# Tuning a nanobody against the THUMP domain of a tRNA sulfurtransferase

The target was the THUMP domain of the probable tRNA sulfurtransferase from *Staphylococcus epidermidis*; THUMP domains are known as RNA-binding modules. The binder was a nanobody, a single antibody domain, and both chains are numbered sequentially from their first residue.

Target sequence: NEIIQRLSKVYGIKSISPVIKIDKNEEKINQSAIQLSHDFEKGSTFKVDVKRVDKSFRLDTYELQRQVGGAILKENNNITVNVKNPDYEIKIEVRMDAIYIYEKV

Starting nanobody sequence: QVQLQESGGGLVQAGGSLRLSCAASGITLKGEFTAWYRQTPGKQRERIAIILSEDLIVYVDSVKGRFTISRDDAKNTMYLQMNSLIPEDTAVYYCNLLALRDGEFENFWGRGTQVTVSS

A model of the two together, with the target as the first chain:
């Protein structure tokens, strides 16, 4: 699937990365999140936010946050989690048609 | 109240070994991400070892083969075995727990323990 920049057109948002649209495949979620994390500065912090519009998706919010957070931590040894004041925020939206992944700054 | 308490730090000669312990109270370590970090003055704290699952442990290259992270779930304690120490390992070492509390991930940190490796 091509990258779709739907969310980049939402007025009032200061900045977001291009949105990655993927099918509902758990490994593709991890790969996409890792790709977004490649540009995180050393010593920075992040959090993973999940919104599940499609409540039937196998993984719940906690499972997705843990899985994706773990994947990012596995690939980035100079980054840690900070849920209160993160430098970077990875957003994952599980919608009826697909999963949308992006970075909110 | 969640507390993480490191112990086992101290002064050691290059080539020597130390074993750090981190006892947790008020929270269970099993099933959570548990890690060791270190920090030298003027530098950012760096993660050197992490247990992501029972089958997935990750080390930074500078400590691979010399350091071993482990966890004793019955004692609710994590460890860092540090062998073949070099002066560059001198730092304050922190244990870290990333746990899910009330639907949010939360970091917990120990107070730190000094490790000094003399040449």
């Amino acid at each position: 699937n091509e990258i779709i920049q739907r969310l980049s057109k939402v007025y009032g948002i200061k900045s977001i990365s291009p949105v990655i649209k993927i099918d509902k495949n758990e490994e593709k979620i991890n790969q996409s999140a890792i790709q977004l994390s490649h540009d995180f500065e050393k010593g920075s912090t992040f959090k993973v936010d999940v919104k599940r519009v499609d409540k039937s998706f196998r993984l719940d919010t906690y499972e997705l946050q843990r899985q994706v957070g773990g994947a990012i931590l596995k690939e980035n040894n100079n980054i840690t989690v900070n849920v209160k004041n993160p430098d970077y925020e990875i957003k994952i939206e599980v919608r009826m048609d697909a999963i949308y992944i992006y970075e909110k700054v | 109240q969640v507390q993480l308490q490191e112990s086992g730090g101290g002064l050691v000669q290059a080539g020597g070994s130390l074993r750090l312990s981190c006892a947790a109270s008020g929270i269970t370590l099993k099933g959570e991400f548990t890690a060791w970090y270190r920090q030298t003055p003027g530098k950012q704290r760096e993660r050197i070892a992490i247990i992501l699952s029972e089958d997935l442990i990750v080390y930074v290259d500078s400590v691979k083969g010399r350091f071993t992270i482990s966890r004793d779930d019955a004692k609710n304690t994590m460890y860092l075995q540090m062998n073949s120490l070099i002066p560059e390992d001198t730092a304050v070492y922190y244990c870290n727990l990333l746990a899910l509390r009330d639907g949010e991930f939360e970091n917990f940190w120990g107070r730190g323990t000094q490790v000094t490796v003399s040449s």

## The site

Structures and outcomes alike were computed by structure prediction; no experiment has tested them.

The nanobody sat across a helical surface of the target, lined by Y62, Q65, R66, G69, G70, L73 and K74, and the neighbouring loops, including K42, N76, N77 and the stretch from I79 to K84. The surface mixed greasy patches with positive charge from R66 and K74.

In CDR1, the binder's F33 lay against the target's R66, G70 and L73, while the backbone of G31 hydrogen-bonded to R66. In CDR2, L52 and L56 both rested on K74. In CDR3, F105 covered Y62, Q65 and R66, L100 met Y62, and L98 met V81. N107 hydrogen-bonded to the backbone of V81. Framework residues completed the contact: R47 reached the backbone of L73, N76 and I79, Y37 hydrogen-bonded to T80, and V60 touched N77.

Each trial below was built on the incumbent, the best design so far.

## Trial 1: L56Y and G103F

L56 lay against the target's K74, and G103, in CDR3, only grazed Q65. Both received large aromatic side chains. Binding was predicted to deteriorate badly versus the incumbent, which was kept. The variant had no reliable predicted placement, so its new contacts could not be read. Added bulk at two positions may have been hard to accommodate, but the pair cannot be separated.

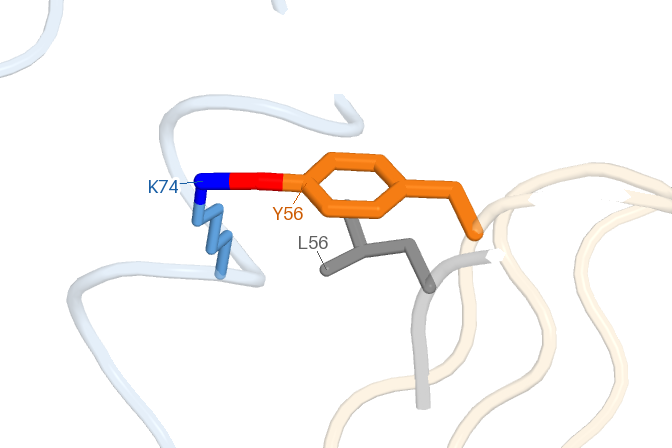
L56Y beside the target's K74, with the old side chain in gray, the new one in orange and the target residue in blue. Here and below, any dashes link polar atoms that lie close in one sampled model; the description keeps to bonds found in a majority of the models.

## Trial 2: F33L and F105R

Both phenylalanines touched the target's R66; F33 also covered G70 and L73, and F105 covered Y62 and Q65. The substitutions left a smaller greasy side chain at 33 and a positive charge at 105. The predicted affinity of this variant came out far behind the incumbent, which stayed in place. No dependable pose emerged. Two aromatic surfaces were lost together, and R105 would probably have been unwelcome near the like-charged R66.

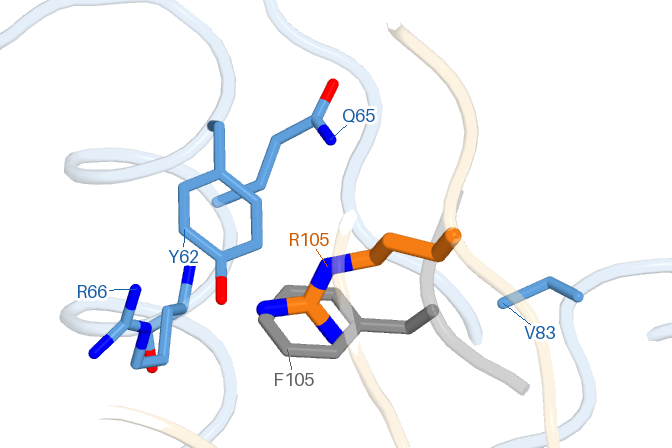
F105R with the target's Y62, Q65, R66 and V83.

## Trial 3: G31S and F33N

G31 used its backbone to hydrogen-bond to the target's R66, and F33 covered R66, G70 and L73. Serine and asparagine made this part of CDR1 more polar. With both substitutions, binding was expected to decrease greatly relative to the incumbent, which was retained. The prediction did not settle on a trustworthy arrangement. N33 offered far less nonpolar surface than phenylalanine, a likely handicap against L73, although G31S may have contributed.

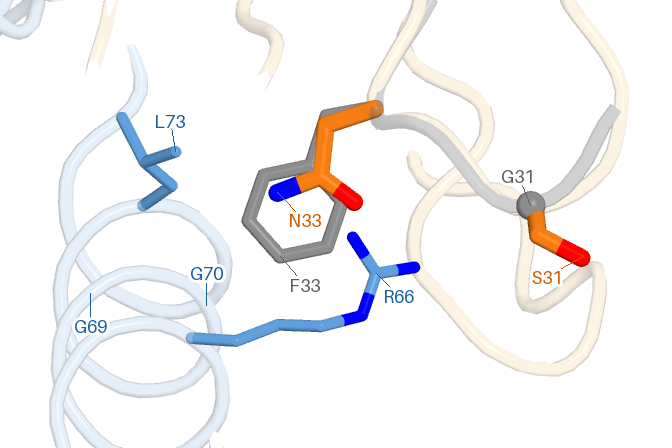
F33N and G31S, laid onto the earlier design's pose, with the target's R66, G69, G70 and L73.

## Trial 4: L52F, L98I and L100W

These three leucines touched different parts of the target: L52 met K74, L98 met V81, and L100 met Y62. Two became aromatic, and the third changed only in shape. With all three introduced, the predicted affinity for the target fell sharply, and the incumbent was unchanged. The new contacts were left unresolved. The extra bulk of F52 and W100 may have disturbed the fit, but the trial could not say which substitution mattered.

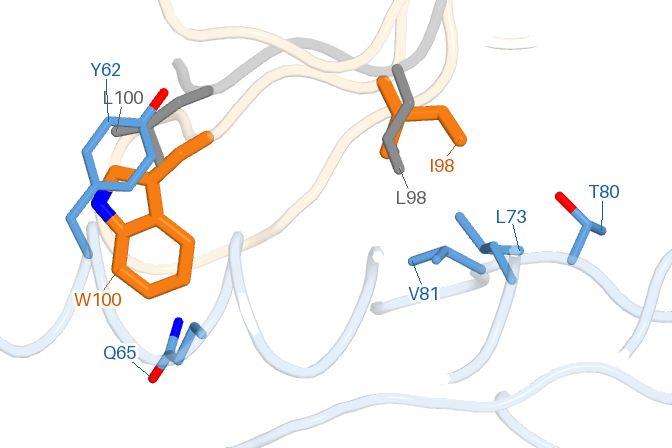
L100W and L98I with the target's Y62, Q65, L73, T80 and V81.

## Trial 5: F33K and L56V

F33 covered the target's R66, G70 and L73, and L56 lay on K74. Lysine brought a flexible positive charge to position 33, while valine shortened the greasy side chain at 56. Judged against the incumbent, the variant's predicted hold on the target was much looser, so it was not carried forward. No interface could be assigned with confidence. K33 lacked the aromatic surface of F33 and would have placed a positive charge near R66, a plausible reason for the loss.

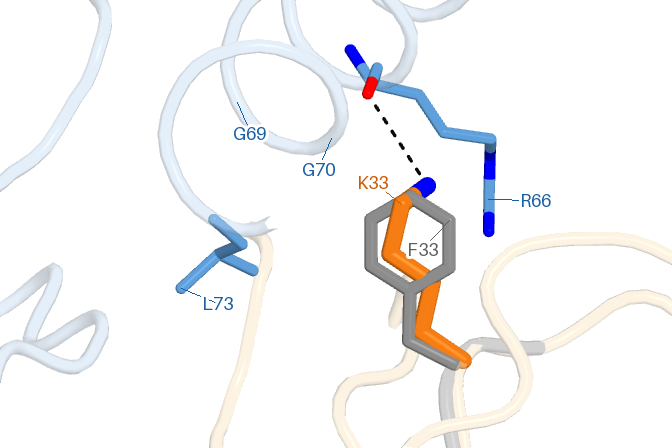
F33K with the target's R66, G69, G70 and L73.

## Trial 6: F33S and L52I

Here F33, on the target's R66, G70 and L73, became a small polar residue. L52, which rested on K74, became its branched isomer. The pair was predicted to destabilize the complex strongly, and the incumbent stood. The variant's position on the target remained uncertain. Serine could not replace the broad nonpolar surface of phenylalanine, which probably hurt; the share owed to L52I was unknown.

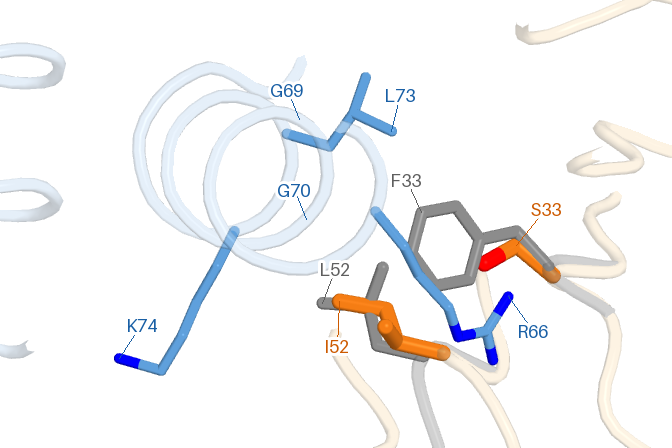
L52I and F33S, laid onto the earlier design's pose, with the target's R66, G69, G70, L73 and K74.

## Trial 7: L56Y and F105W

L56 touched the target's K74, and F105 covered Y62, Q65 and R66. Tyrosine enlarged the first side chain and gave it a polar end; tryptophan enlarged the second while keeping it aromatic. Binding was predicted to deteriorate markedly versus the incumbent, which was kept. Again the predicted pose was too uncertain to interpret. Both positions gained bulk, which may have been too much for the existing fit, but neither could be blamed alone.

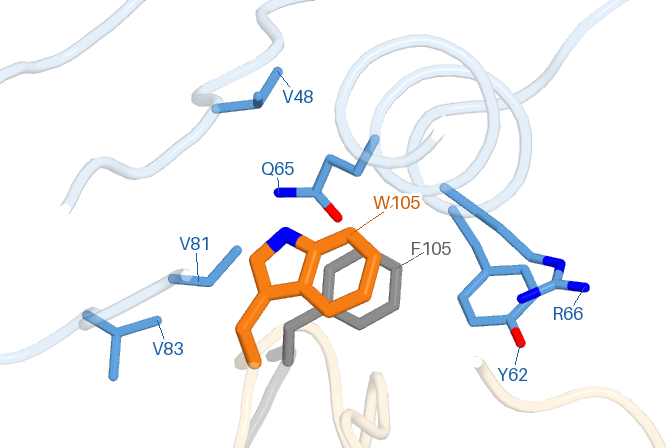
F105W with the target's V48, Y62, Q65, R66, V81 and V83.

## Trial 8: F33L, I50T and L56V

F33 lay on the target's R66, G70 and L73, I50 made slight contact with L73, and L56 met K74. All three side chains became smaller, and threonine also introduced polarity at 50. The predicted affinity of the triple variant came out far behind that of the incumbent, so the incumbent stayed. Its contacts could not be established. The combined loss of nonpolar surface offered a reasonable explanation, without singling out a position.

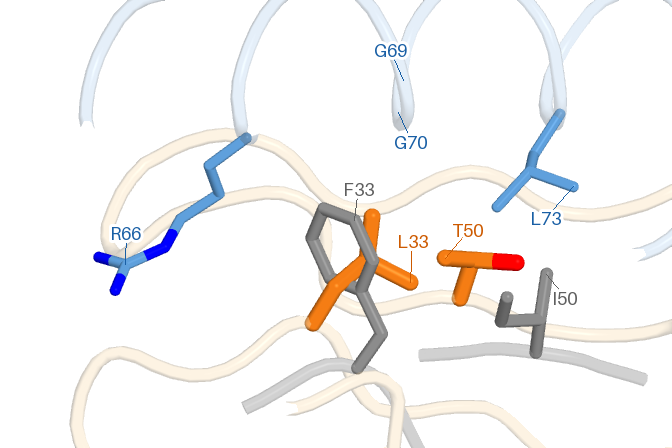
F33L and I50T with the target's R66, G69, G70 and L73.

## Trial 9: L100I

L100 rested against the target's Y62. Isoleucine kept the size and greasy character of leucine but moved the branch closer to the backbone. Once this substitution was considered, binding was expected to stay level with the incumbent, and it was not carried forward. I100 kept its contact with Y62 and added one with R66. The similar size and polarity of the two side chains probably explained why so little changed.

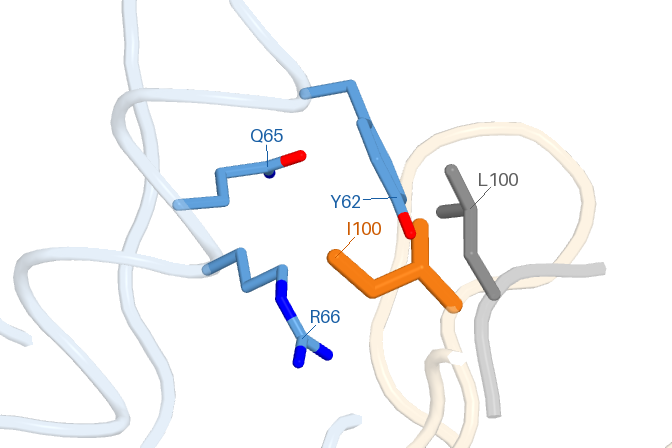
L100I with the target's Y62, Q65 and R66.

## Trial 10: G31S and F33Q

The backbone of G31 hydrogen-bonded to the target's R66, while F33 covered R66, G70 and L73. Serine was paired this time with glutamine, a longer polar side chain than asparagine. With both introduced, the predicted affinity fell steeply, and the incumbent was retained. No convincing docked arrangement was found. Glutamine had length but not the nonpolar aromatic face of phenylalanine, so a poorer match to L73 was likely; G31S remained a possible contributor.

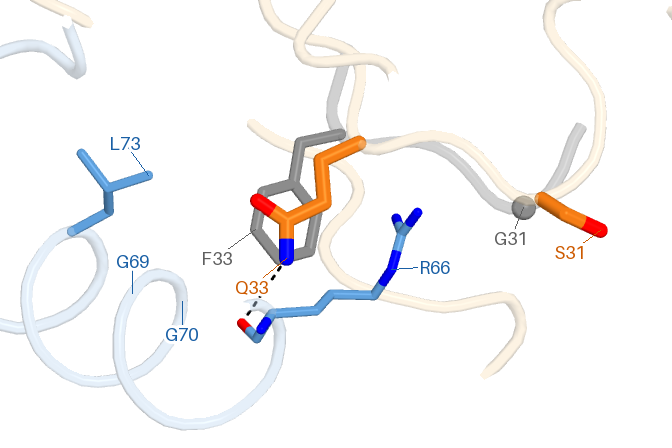
F33Q and G31S with the target's R66, G69, G70 and L73.

## Trial 11: L56Y and V58R

Both residues faced the target's K74: L56 rested on it, and V58 came only marginally within reach. The substitutions put an aromatic ring at 56 and a positive charge at 58. Judged against the incumbent, the variant's predicted hold was far looser, and it was set aside. The new contacts could not be determined. R58 would have brought like charge towards K74, a probable liability, though L56Y was present too.

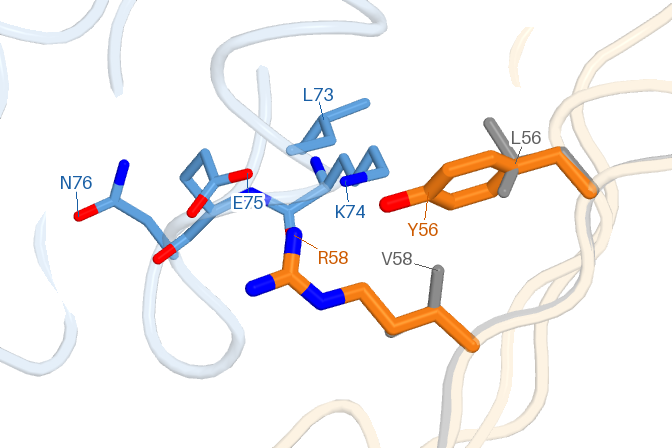
L56Y and V58R, laid onto the earlier design's pose, with the target's L73, K74, E75 and N76.

## Trial 12: L52F and G103A

L52 lay on the target's K74, and G103 had only marginal contact with Q65. Phenylalanine enlarged the first position, and alanine added a single methyl group at the second. The pair was predicted to destabilize the complex severely, leaving the incumbent in place. The prediction gave no secure pose. F52 made the larger change in size and was the likelier source of trouble, but this trial did not isolate it.

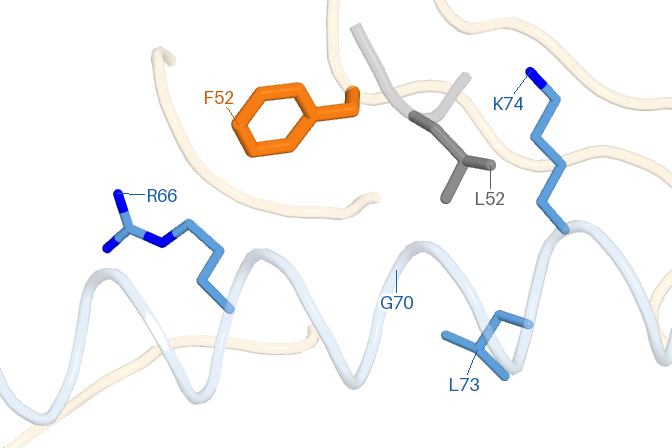
L52F with the target's R66, G70, L73 and K74.

## Trial 13: D102N

D102, in CDR3, had no lasting contact with the target. Asparagine removed its negative charge while nearly preserving its size. Binding was predicted to hold steady versus the incumbent, which was kept. N102 also made no lasting contact, so a small effect was unsurprising.

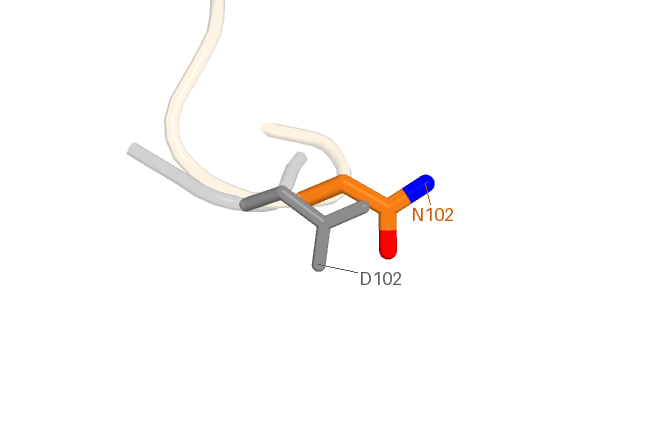
D102N, with no target residue close enough to be drawn.

## Trial 14: L100I and F105W

L100 touched the target's Y62, and F105 covered Y62, Q65 and R66. Isoleucine was now combined with the larger aromatic side chain of tryptophan. The predicted affinity of this variant came out ahead of the incumbent, and both substitutions were carried forward. I100 met Y62 and R66, while W105 shifted to Q65, G69, V81 and V83. L52 gained contact with L73, and R47 lost its packing there. Since L100I alone had been level, the gain appeared to depend on F105W in this background, probably through its larger nonpolar surface.

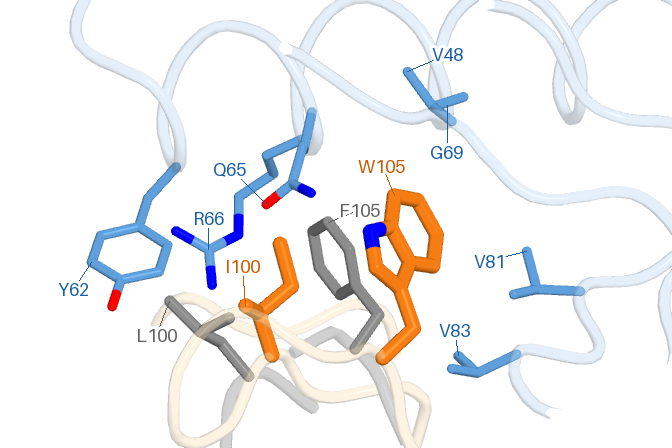
F105W and L100I with the target's V48, Y62, Q65, R66, G69, V81 and V83.

## Trial 15: G103R

In the new incumbent, the backbone of G103 hydrogen-bonded to the target's Y62. Arginine added a long, positively charged side chain. With this substitution, binding was expected to increase relative to the incumbent, and R103 was carried forward. Yet R103 made no lasting contact with the target, and the backbone bond to Y62 was gone. W105 gained contact with R66, but the contacts did not clearly explain the improvement.

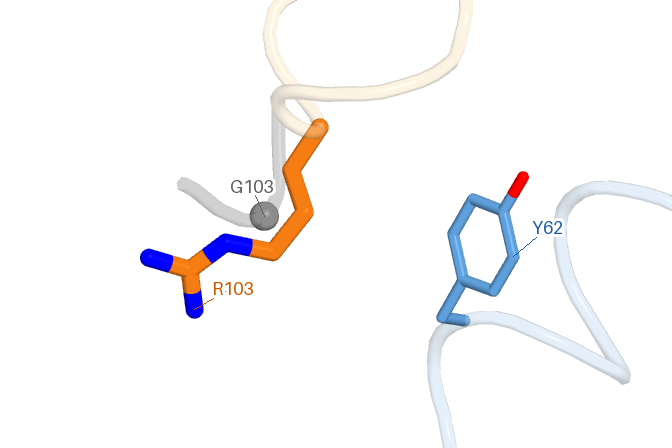
G103R with the target's Y62.

## Trial 16: L56D and V58H

L56 and V58 both packed against the target's K74. Aspartate replaced leucine with a negative charge, and histidine replaced valine with a larger, polar ring. With both introduced, the predicted affinity rose, and the pair joined the incumbent. D56 formed a salt bridge with K74, while H58 packed on it and hydrogen-bonded to its backbone. R47 gained a backbone-to-backbone bond with N77, and R103 now touched Y62. Opposite charge at 56 was a likely benefit, but the two substitutions were not separated.

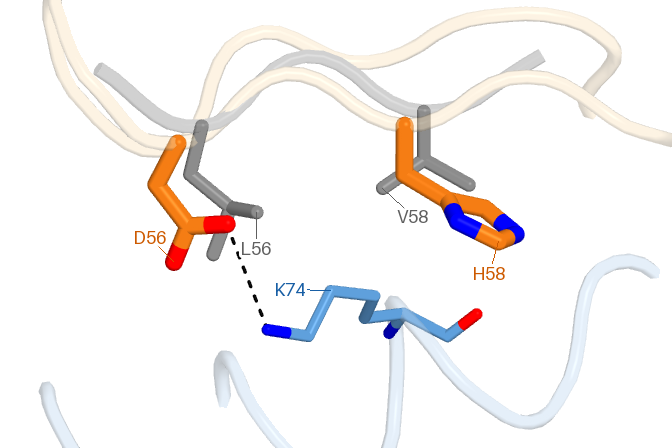
V58H and L56D with the target's K74.

## Trial 17: A99E, R101Q and D102N

A99 and D102 had no lasting target contact, and R101 only brushed Y62. The substitutions added a negative charge at 99, removed a positive one at 101 and removed a negative one at 102. Judged against the incumbent, the variant's predicted hold was firmer, and all three were carried forward. E99 and N102 still made no lasting contact, and Q101 only skimmed Y62. The contacts therefore did not explain the gain, nor did they show which substitution supplied it.

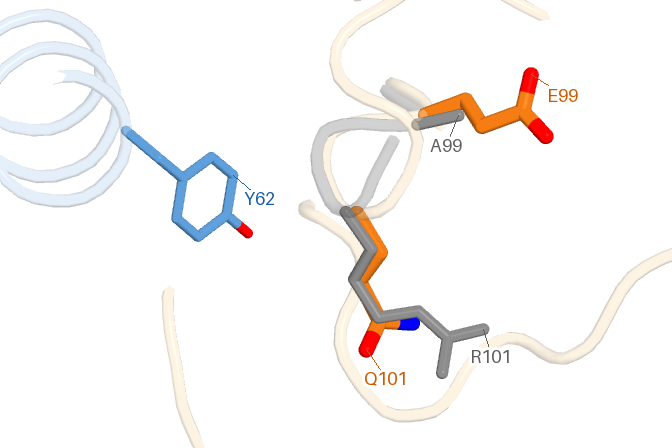
R101Q and A99E with the target's Y62.

## Trial 18: I50V and W105I

I50 now packed on the target's L73, and W105 covered Q65, R66, V81 and V83. Both were replaced by smaller nonpolar side chains. The pair was predicted to destabilize the complex greatly, so the incumbent remained. V50 lost lasting contact, and I105 kept only V83. L52 also lost its backbone hydrogen bond to R66. The reduced nonpolar surface probably weakened the interface, though the two losses came together.

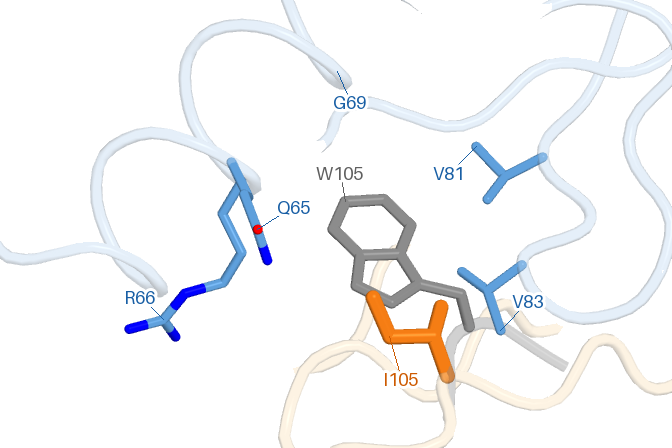
W105I with the target's Q65, R66, G69, V81 and V83.

## Trial 19: F33E, R103G and W105R

F33 covered the target's R66, G70 and L73, R103 touched Y62, and W105 covered Q65, R66, V81 and V83. The substitutions placed a negative charge at 33, removed the side chain at 103 and put a positive charge at 105. Binding was predicted to deteriorate severely versus the incumbent, which was retained. E33 formed a salt bridge with R66 but lost G70 and L73; G103 had no lasting contact, and R105 scarcely reached V83. New hydrogen bonds from G31's backbone to R66, Y37 to T80 and Q44 to the backbone of K42 did not compensate, while N107 lost its bond to T80. The likeliest cause was the loss of aromatic surface at 33 and 105.

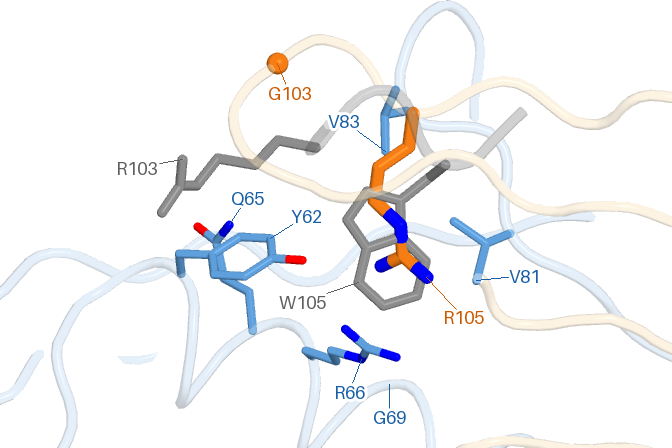
W105R and R103G with the target's Y62, Q65, R66, G69, V81 and V83.

## The final design

The best design was the incumbent established in trial 17. It carried L56D, V58H, A99E, L100I, R101Q, D102N, G103R and F105W, and was predicted to bind far better than the start.

Final nanobody sequence: QVQLQESGGGLVQAGGSLRLSCAASGITLKGEFTAWYRQTPGKQRERIAIILSEDDIHYVDSVKGRFTISRDDAKNTMYLQMNSLIPEDTAVYYCNLLEIQNREWENFWGRGTQVTVSS

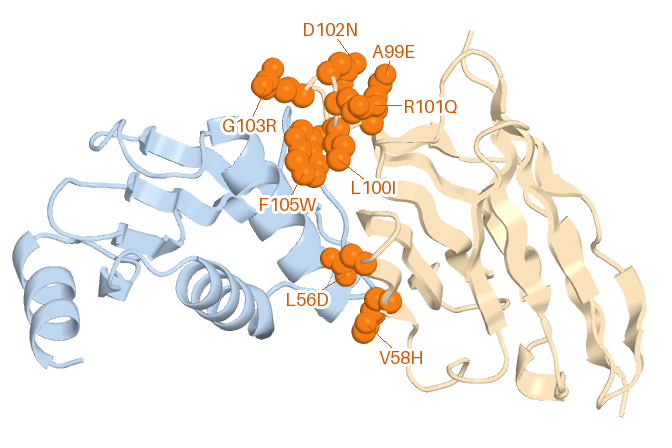
The whole final complex, with the target in pale blue, the binder in pale orange and the side chains that differ from the start as orange spheres.

## What this target wants from a binder

The predictions favored a broad aromatic side chain at binder position 33, over the target's R66, G70 and L73. Leucine, asparagine, lysine, serine, glutamine and glutamate all appeared in much weaker variants. None was tested alone, but even E33's salt bridge did not rescue its combination.

At 105, tryptophan was favored across Q65, R66, V81 and V83, once isoleucine occupied 100. Arginine and isoleucine at 105 appeared only in failed combinations. Tryptophan failed alongside L56Y, so its benefit may depend on its surroundings.

Around K74, the favored pair was aspartate at 56 and histidine at 58. Tyrosine or valine at 56, and arginine at 58, accompanied large losses. Leucine at 52 and isoleucine at 50 were best kept: their tested replacements failed, though always in company.

Arginine at 103 was favored on its own evidence, although its benefit was not fully explained. At 100, leucine and isoleucine were interchangeable in the starting background. The group at 99, 101 and 102 helped without clear contacts; D102N alone had been neutral.

R47, V60 and N107 supported the final interface but were never varied. The predictions favor preserving them, matching K74 with negative charge, and avoiding polar replacements at 33 or loss of the large aromatic surface at 105.